# Designing a minibinder against an Achromatium transposase zinc-finger protein

The target is the transposase IS204/IS1001/IS1096/IS1165 zinc-finger domain-containing protein from Achromatium sp. WMS3.

Target sequence: MILQDNQVLSKLLGIPGLKINFISQDTNGDTIIRATSTLHGTKCHVCGEHICKPCASGPQIKLRHTPIWGNKTYIRITPLRYVCEHCANKSTTTQVVDWYEQKCSCTKKYEKHILLLLINSTIQDVSIKEDISYDVVEGILERNISSQISYNLYTYTTHRNNKEEIL

Starting minibinder, 88 residues: DIYDRPMTIMQLMIHVLNVIAAIHNGILRDLDVGKQLVYNVLRAMKHNPKAEPYVDEYRRKADDAKDLKELEEAGDELVETLAEIKAQ

Computed backbone of the complex, before any changes:
């Protein structure tokens, strides 16, 4: 068993289950952290069994994270993938981790950071200050507030139907 | 040689963090190699007026490190010192 127990490295990301492999800056001064998941296996999305047999990984992804010492910060990670030996069609599953949603371009911690910035602020102001598009900020807000707020589901559903054609 | 040129405080921190990560991940296993990597950062620190006053202290700490754990601890302290300088 290999444990990562360095205080400075642990504080840097605030994400358990990651090993920091390398840190660099790009030409914009953004901090790029290459990391690897230390979690073993995942739950098959078809049958629910825990699976550990690796298969070909998908492409490297780049996730926006909270800033480090004032600089924009991204995590580069190659998601681990596993093949299920229980399913007849040998389904494959990308490792599920709790610190980012698959298909999202940022960490959950960054989404919380954005939600906090939206307190007493506007979507446009946060978009400008954080250098992310208006639609990305709006998507973060809608995804997190609609899943956690039961204030007026009817109003939200009506607004969503008029604003987006969700079919 | 990049260590003979001025670096920002943030660049210096990144170089130390990479040494710490290499030690912690078990990639860097030779104490003398680890010390040389720290000495390289200290050489770059000499060219930064805000970091230069700390070079002698961290040279001594690196020299006194008896193993990679002690060198890693010295690296951790150096990162924290550089972060305090950046915050001023």
């Amino acid at each position: 068993m290999i444990l990562q127990d360095n205080q400075v490295l642990s504080k840097l990301l605030g994400i358990p289950g990651l090993k920091i492999n390398f840190i660099s800056q790009d030409t914009n001064g953004d901090t790029i952290i290459r990391a690897t998941s230390t979690l073993h296996g995942t739950k098959c999305h078809v049958c629910g069994e825990h699976i550990c047999k690796p298969c070909a990984s998908g492409p490297q992804i780049k996730l926006r994270h909270t800033p480090i010492w004032g600089n924009k910060t991204y995590i580069r990670i190659t998601p681990l993938r596993y093949v299920c030996e229980h399913c007849a069609n040998k389904s494959t599953t990308t490792q599920v981790v709790d610190w980012y949603e698959q298909k999202c371009s940022c960490t959950k911690k960054y989404e919380k950071h954005i939600l906090l910035l939206l307190i007493n602020s506007t979507i446009q102001d946060v978009s400008i200050k954080e250098d992310i598009s208006y639609d990305v900020v709006e998507g973060i807000l809608e995804r997190n507030i609609s899943s956690q707020i039961s204030y007026n589901l009817y109003t939200y559903t009506t607004h969503r139907n008029n604003k987006e054609e969700i079919l | 040689d990049i260590y003979d040129r001025p670096m920002t405080i943030m660049q210096l921190m990144i170089h130390v963090l990479n040494v710490i990560a290499a030690i912690h991940n078990g990639i860097l296993r030779d104490l003398d190699v680890g010390k040389q990597l720290v000495y390289n950062v200290l050489r770059a620190m000499k060219h930064n007026p805000k970091a230069e006053p700390y070079v002698d202290e961290y040279r001594r700490k690196a020299d006194d490190a008896k193993d990679l754990k002690e060198l890693e601890e010295a690296g951790d302290e150096l990162v924290e010192t550089l972060a305090e300088i950046k915050a001023q």

Every structure here is a prediction, and every binding outcome is computed from those structures rather than measured.

## Ile20Val

With Ile20Val in the binder's first helix, predicted binding is weaker than for the starting design. Both side chains rest against the target's Leu9, but valine is a carbon shorter and probably covers the leucine less completely. A new salt bridge from binder Glu80 to target Lys11 does not make up the difference. The starting design remains the current lead.

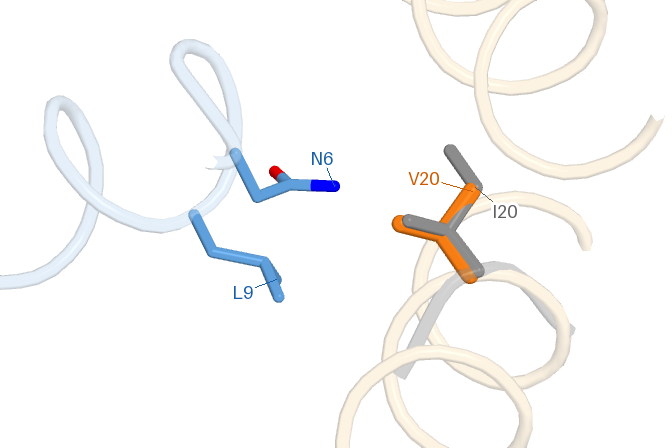
Binder Ile20Val beside target Asn6 and Leu9, with the old side chain in gray, the new one in orange and the target's residues in blue. Here and below, any dashes link polar atoms that lie close in one sampled model; the text goes by what most predictions agree on, which may be fewer bonds.

## Gln11Leu, Asn18Ser and Asn25Arg

Predicted affinity falls sharply when Gln11Leu, Asn18Ser and Asn25Arg are made together. In the current lead, binder Gln11 only grazes target Gln25, while the asparagines do more. Asn18 lies against the target's Phe22 and Ile23 and hydrogen-bonds to the Ile23 backbone. Asn25 lies against target Lys19 and bonds to the backbone of target Ile20.

The variant has no reliably predicted binding mode. Serine may be too short to reach the target's strand, and arginine would bring positive charge close to Lys19, but the three effects cannot be separated. None is kept.

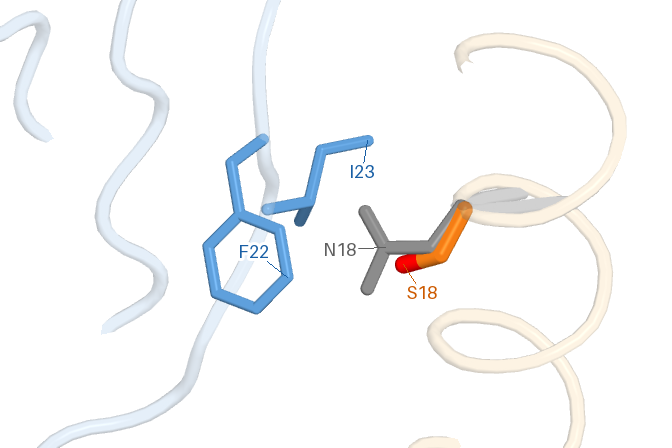
Binder Asn18Ser near target Phe22 and Ile23, with the variant laid onto the earlier design's pose.

## Leu17Ser and Ile20Val

The pair Leu17Ser and Ile20Val is predicted to be strongly deleterious. Binder Leu17 normally sits among the target's Leu12, Ile23 and Trp69, a hydrophobic setting poorly suited to a small hydroxyl side chain. In the variant the binder docks elsewhere, with Val20 on target Ile149 and Ser17 just brushing Leu141, Ile145, Ile149 and Leu153. Ile20Val alone costs less and keeps the original site, so the serine probably adds much of the damage. The current lead stands.

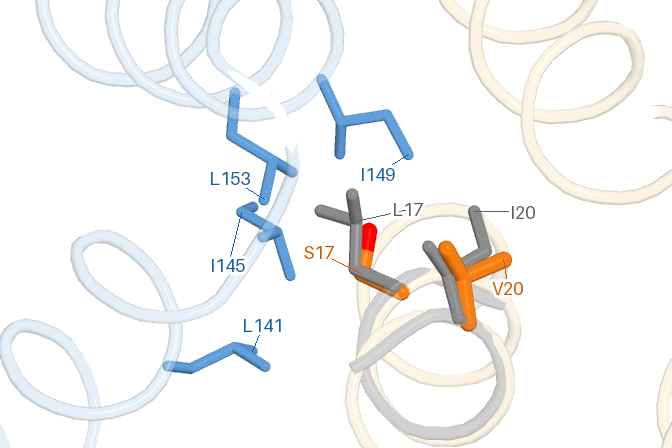
Leu17Ser and Ile20Val with target Leu141, Ile145, Ile149 and Leu153, the old binder laid onto the new pose.

## Ala21Val

Ala21Val, also in the first helix, improves predicted binding. The alanine touches only target Leu9, whereas valine keeps that contact and reaches the target's Ile20 and Asn21 as well. Its extra methyl groups appear to fill spare room between the target's helix and strand.

Elsewhere, binder Lys86 gains a hydrogen bond to target Asn71, while binder Met10, Asn18 and His24 lose packing against target Trp69, Ile23 and Asp5, respectively. This variant becomes the current lead.

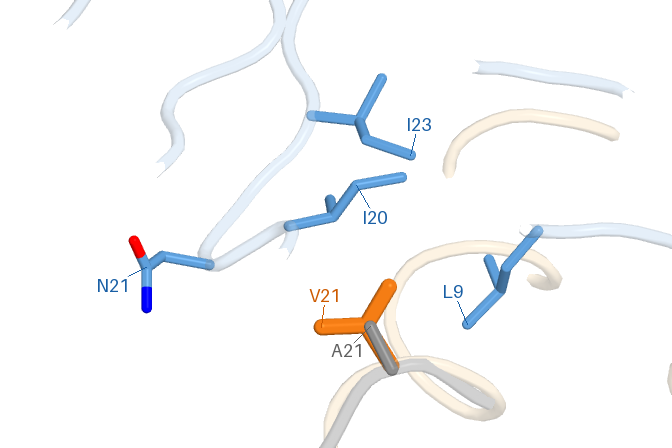
Binder Ala21Val among target Leu9, Ile20, Asn21 and Ile23.

## Asp67Thr and Gly75Ala

Asp67Thr and Gly75Ala leave predicted binding essentially unchanged. Binder position 67 is in a loop and position 75 in the fourth helix, and neither has a lasting contact with the target before or after. Alanine generally suits a helix better than glycine, but no benefit shows here, even though binder Asn18 and His24 recover their packing on target Ile23 and Asp5. Neither replacement is carried forward.

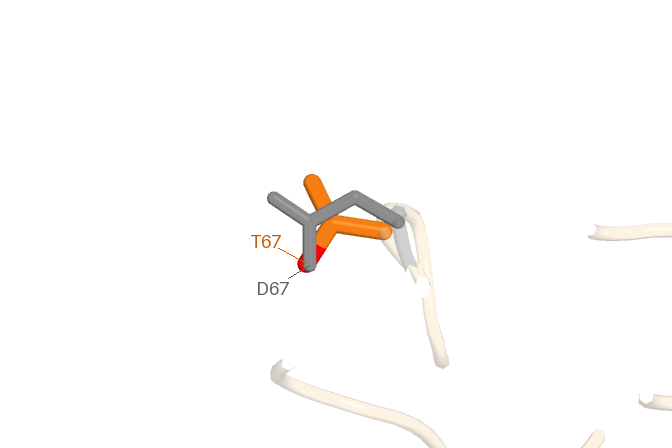
Binder Asp67Thr, with no target residue close enough to be drawn.

## Lys46Ser, Lys50Arg and Asp67Thr

The combination of Lys46Ser, Lys50Arg and Asp67Thr is predicted to be neutral. Position 46 lies in the binder's second helix and the other two in loops, and neither the old nor the new side chains engage the target. Binder Asn18 again regains its packing on target Ile23, so that contact seems to come and go with little consequence. The current lead stays as it is.

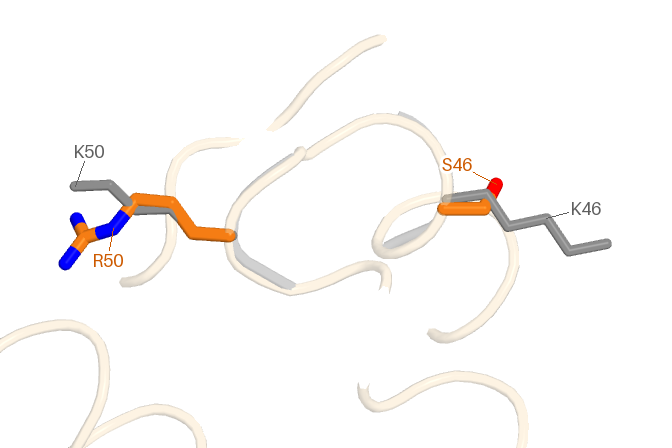
Binder Lys46Ser and Lys50Arg, with no target residue near enough to show.

## Met13Gln, Asn25Pro and Ala83Ile

Making Met13Gln, Asn25Pro and Ala83Ile together gives far weaker predicted binding. In the current lead, binder Met13 and Ala83 meet the target's Trp69 from the first and fourth helices, and Asn25 bonds to the backbone of target Ile20.

The variant cannot be placed on the target with confidence, and each replacement is a plausible cause. Glutamine puts a polar amide beside the tryptophan ring, isoleucine adds branched bulk there, and proline both removes a hydrogen-bonding side chain and tends to disrupt a helix. All three are dropped.

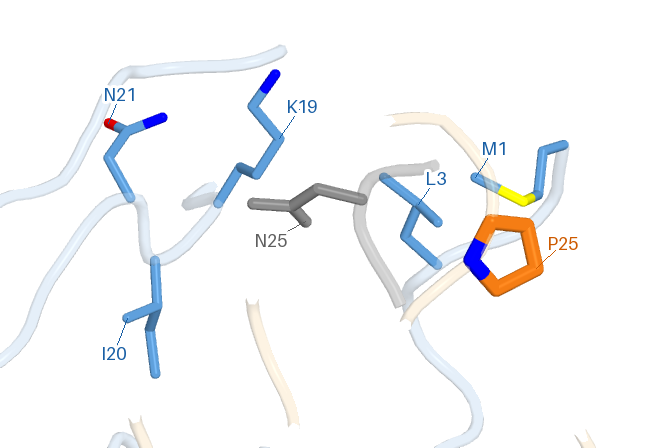
Binder Asn25Pro near target Met1, Leu3, Lys19, Ile20 and Asn21, with the variant laid onto the earlier design's pose.

## Ala83Met

With Ala83Met alone, predicted affinity falls. Methionine packs against target Trp69 as alanine does, but the binder's Val79, a turn away, loses its own contact with that ring. Binder His24 also loses its packing and backbone hydrogen bond with target Leu3.

The contacts of binder Met10, Asn18 and His24 with target Trp69, Ile23 and Asp5 return, without rescuing the variant. The longer side chain may crowd the tryptophan and shift the binder, which would fit the isoleucine-containing variant too. Alanine is retained.

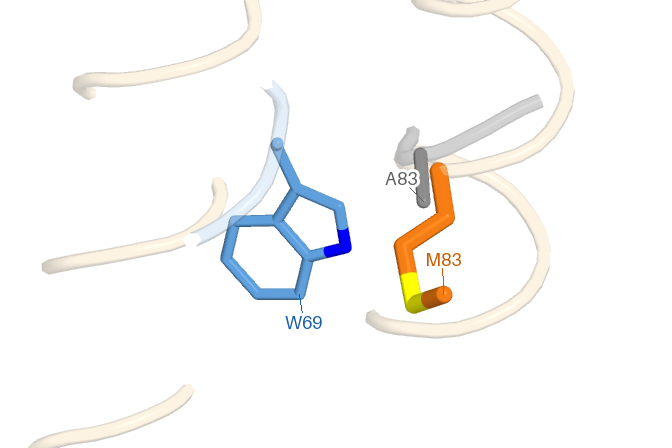
Binder Ala83Met against target Trp69.

## Leu37Lys and Glu52Ile

Leu37Lys and Glu52Ile are together predicted to be beneficial. They sit in the binder's second and third helices, and neither position makes steady contact with the target in either form. At the interface, binder Met10 returns to target Trp69, and His24 regains target Asp5 while losing its bond to the Leu3 backbone.

Similar shifts accompany Ala83Met, so the contacts do not explain the gain. An indirect effect through the binder's fold is possible. Both replacements enter the current lead.

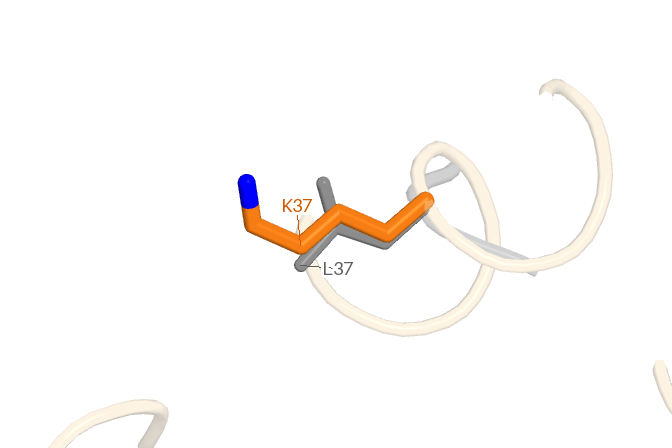
Binder Leu37Lys, with no target residue within drawing range.

## Pro53Arg

Predicted binding is about the same with Pro53Arg. Exchanging a rigid ring for a long, charged side chain is a substantial chemical change, but this position in the binder's third helix stays clear of the target and the interface contacts do not alter. The current lead keeps its proline.

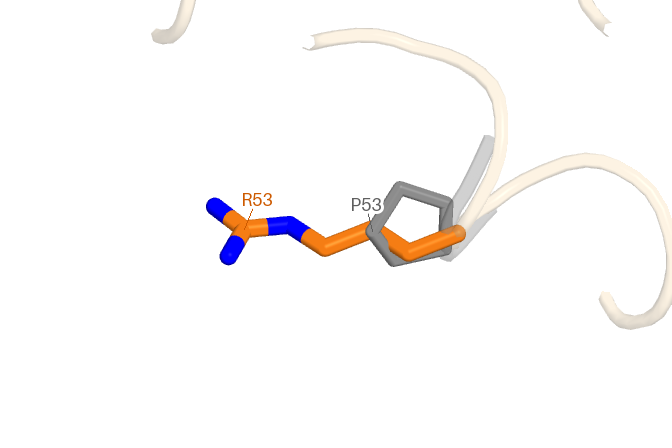
Binder Pro53Arg, with no target residue close enough to appear.

## Ile27Glu, Pro53Arg and Lys69Arg

When Ile27Glu, Pro53Arg and Lys69Arg are combined, predicted affinity rises. Binder position 27 is in the loop after the first helix and position 69 is in the fourth helix. None of the three residues holds a contact with the target before or after, and the interface offers no explanation.

Since Pro53Arg alone is neutral in the same background, the gain presumably needs at least one of the other two replacements. All three are carried into the current lead.

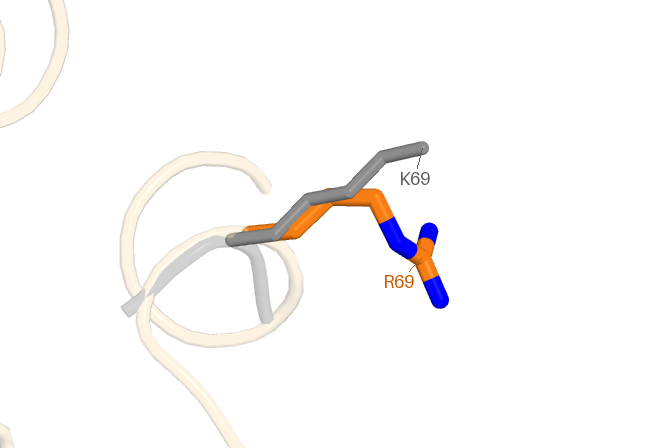
Binder Lys69Arg, with no target residue near enough to be drawn.

## Met10Glu, Asn18Leu and Ile20Phe

Met10Glu, Asn18Leu and Ile20Phe greatly reduce predicted binding. The original binder residues cover the target's Trp69, the Phe22–Ile23 stretch and Leu9, respectively. Glutamate brings charge to the aromatic contact, leucine cannot make the side-chain hydrogen bond to the Ile23 backbone, and phenylalanine may be too large beside Leu9.

The binder moves to another surface, where Glu10 meets target Ile149, Leu18 meets target Leu115, Leu118 and Ile145, and Phe20 finds no steady partner. No one replacement can be singled out, and the variant is set aside.

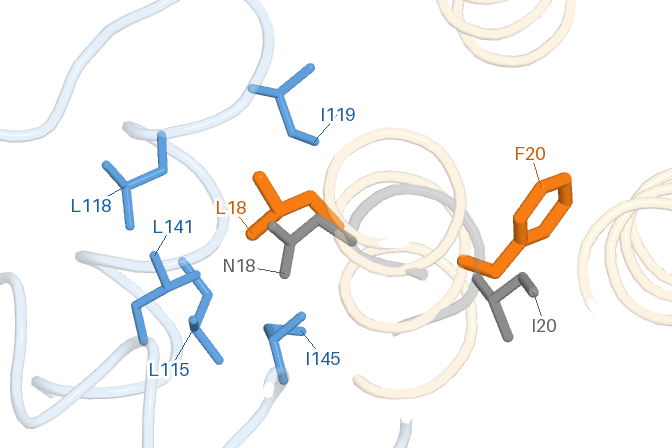
Asn18Leu and Ile20Phe with target Leu115, Leu118, Ile119, Leu141 and Ile145, the old binder laid onto the new pose.

## Asn18Tyr

Asn18Tyr by itself is predicted to be highly deleterious. The binder's asparagine fits against target Phe22 and Ile23 and bonds to the Ile23 backbone, whereas with tyrosine no dependable complex is predicted.

This variant isolates position 18. A compact amide seems to have the reach and polarity that the target's strand needs, and a bulky ring probably cannot fit or reproduce the bond. The serine- and leucine-containing variants agree with this reading, although they carry other changes. Asn18 stays.

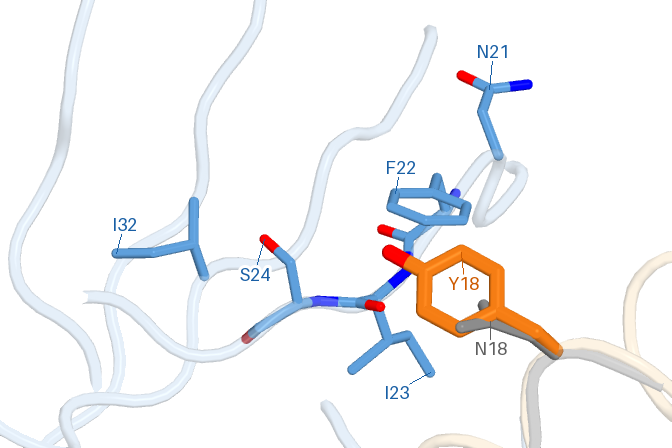
Binder Asn18Tyr near target Asn21, Phe22, Ile23, Ser24 and Ile32, with the variant laid onto the earlier design's pose.

## Glu72Leu and Glu80Arg

Glu72Leu and Glu80Arg, both in the binder's fourth helix, make little difference to predicted binding. Position 72 trades a hydrogen bond to target Asn6 for hydrophobic packing on Leu3. Position 80 goes from resting on target Val8 to skimming Gln7 and Val8, and binder Met10 picks up target Asn71. Either the gains and losses balance, or these contacts contribute little. The current lead keeps both glutamates.

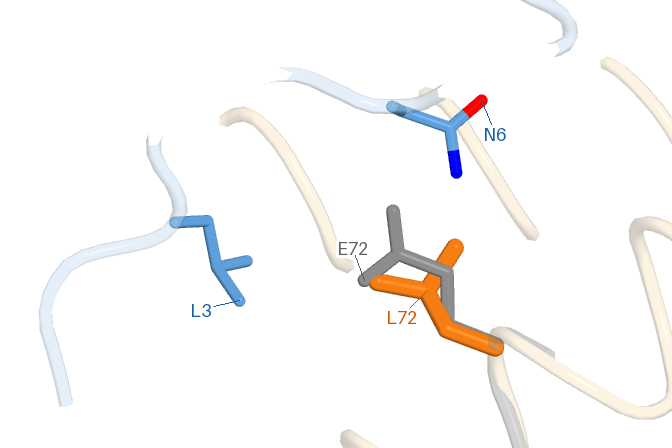
Binder Glu72Leu beside target Leu3 and Asn6.

## Met7Phe, His24Asn and Val79Leu

Predicted binding is much weaker with Met7Phe, His24Asn and Val79Leu. Binder position 7, in a loop, stays off the target, and Leu79 touches target Val8 and Trp69 just as valine does. The clearest change is at binder position 24. Histidine bonds to the target's Gln4 backbone and packs against Asp5, Asn6 and Leu9, but the shorter asparagine keeps only Leu9.

Binder Glu80 also leaves target Val8, and Lys86 exchanges its bond to target Asn71 for packing on Trp69. Losing hold of the target's N-terminal loop is a likely cause, though His24Asn is not tested alone. The variant is not kept.

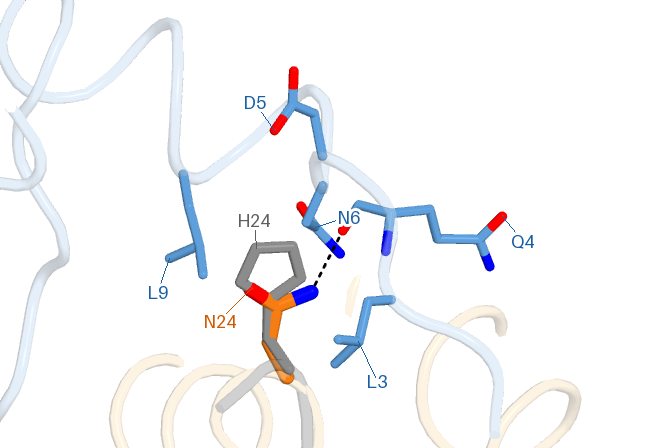
Binder His24Asn beside target Leu3, Gln4, Asp5, Asn6 and Leu9.

## The final design

The best design overall carries Ala21Val, Ile27Glu, Leu37Lys, Glu52Ile, Pro53Arg and Lys69Arg. Its interface is confidently modelled, and its predicted binding is far stronger than that of the starting design. Of these replacements, only Val21 contacts the target.

Final sequence: DIYDRPMTIMQLMIHVLNVIVAIHNGELRDLDVGKQKVYNVLRAMKHNPKAIRYVDEYRRKADDAKDLRELEEAGDELVETLAEIKAQ

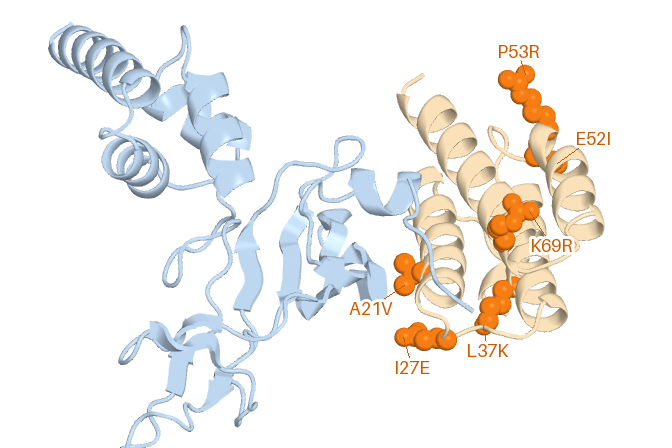
The whole final complex, with the target in pale blue, the binder in pale orange and the side chains that differ from the start as orange spheres.

## What this target wants from a binder

The predictions favor closely fitted hydrophobic side chains along the binder's first helix. Leu17 sits among target Leu12, Ile23 and Trp69, and Ile14 covers target Ile23 to Gln25, though it is never varied. Around target Leu9, isoleucine is preferred to valine at binder position 20, and valine to alanine at position 21.

The same helix supplies polar side chains that bond to the target's backbone: Asn18 to Ile23, His24 to Gln4 and Asn25 to Ile20. The case for Asn18 is the most direct, since the other two are changed only in combinations.

Target Trp69 is met by binder Met10, Met13, Val79 and a small Ala83, with Lys86 bonding to its backbone and to target Asn71. Binder Asp76 bonds to target Asn6 and packs on Val8, while positions 72 and 80 tolerate the one pair of replacements tried.

The predictions argue against a bulky ring at binder position 18, a shorter side chain at 20 and a longer one at 83. Less directly, they disfavor polar replacements at 10, 13 and 17 and the loss of His24 or Asn25. Changes away from the interface can also improve predicted binding, but the contacts give no rule for choosing them.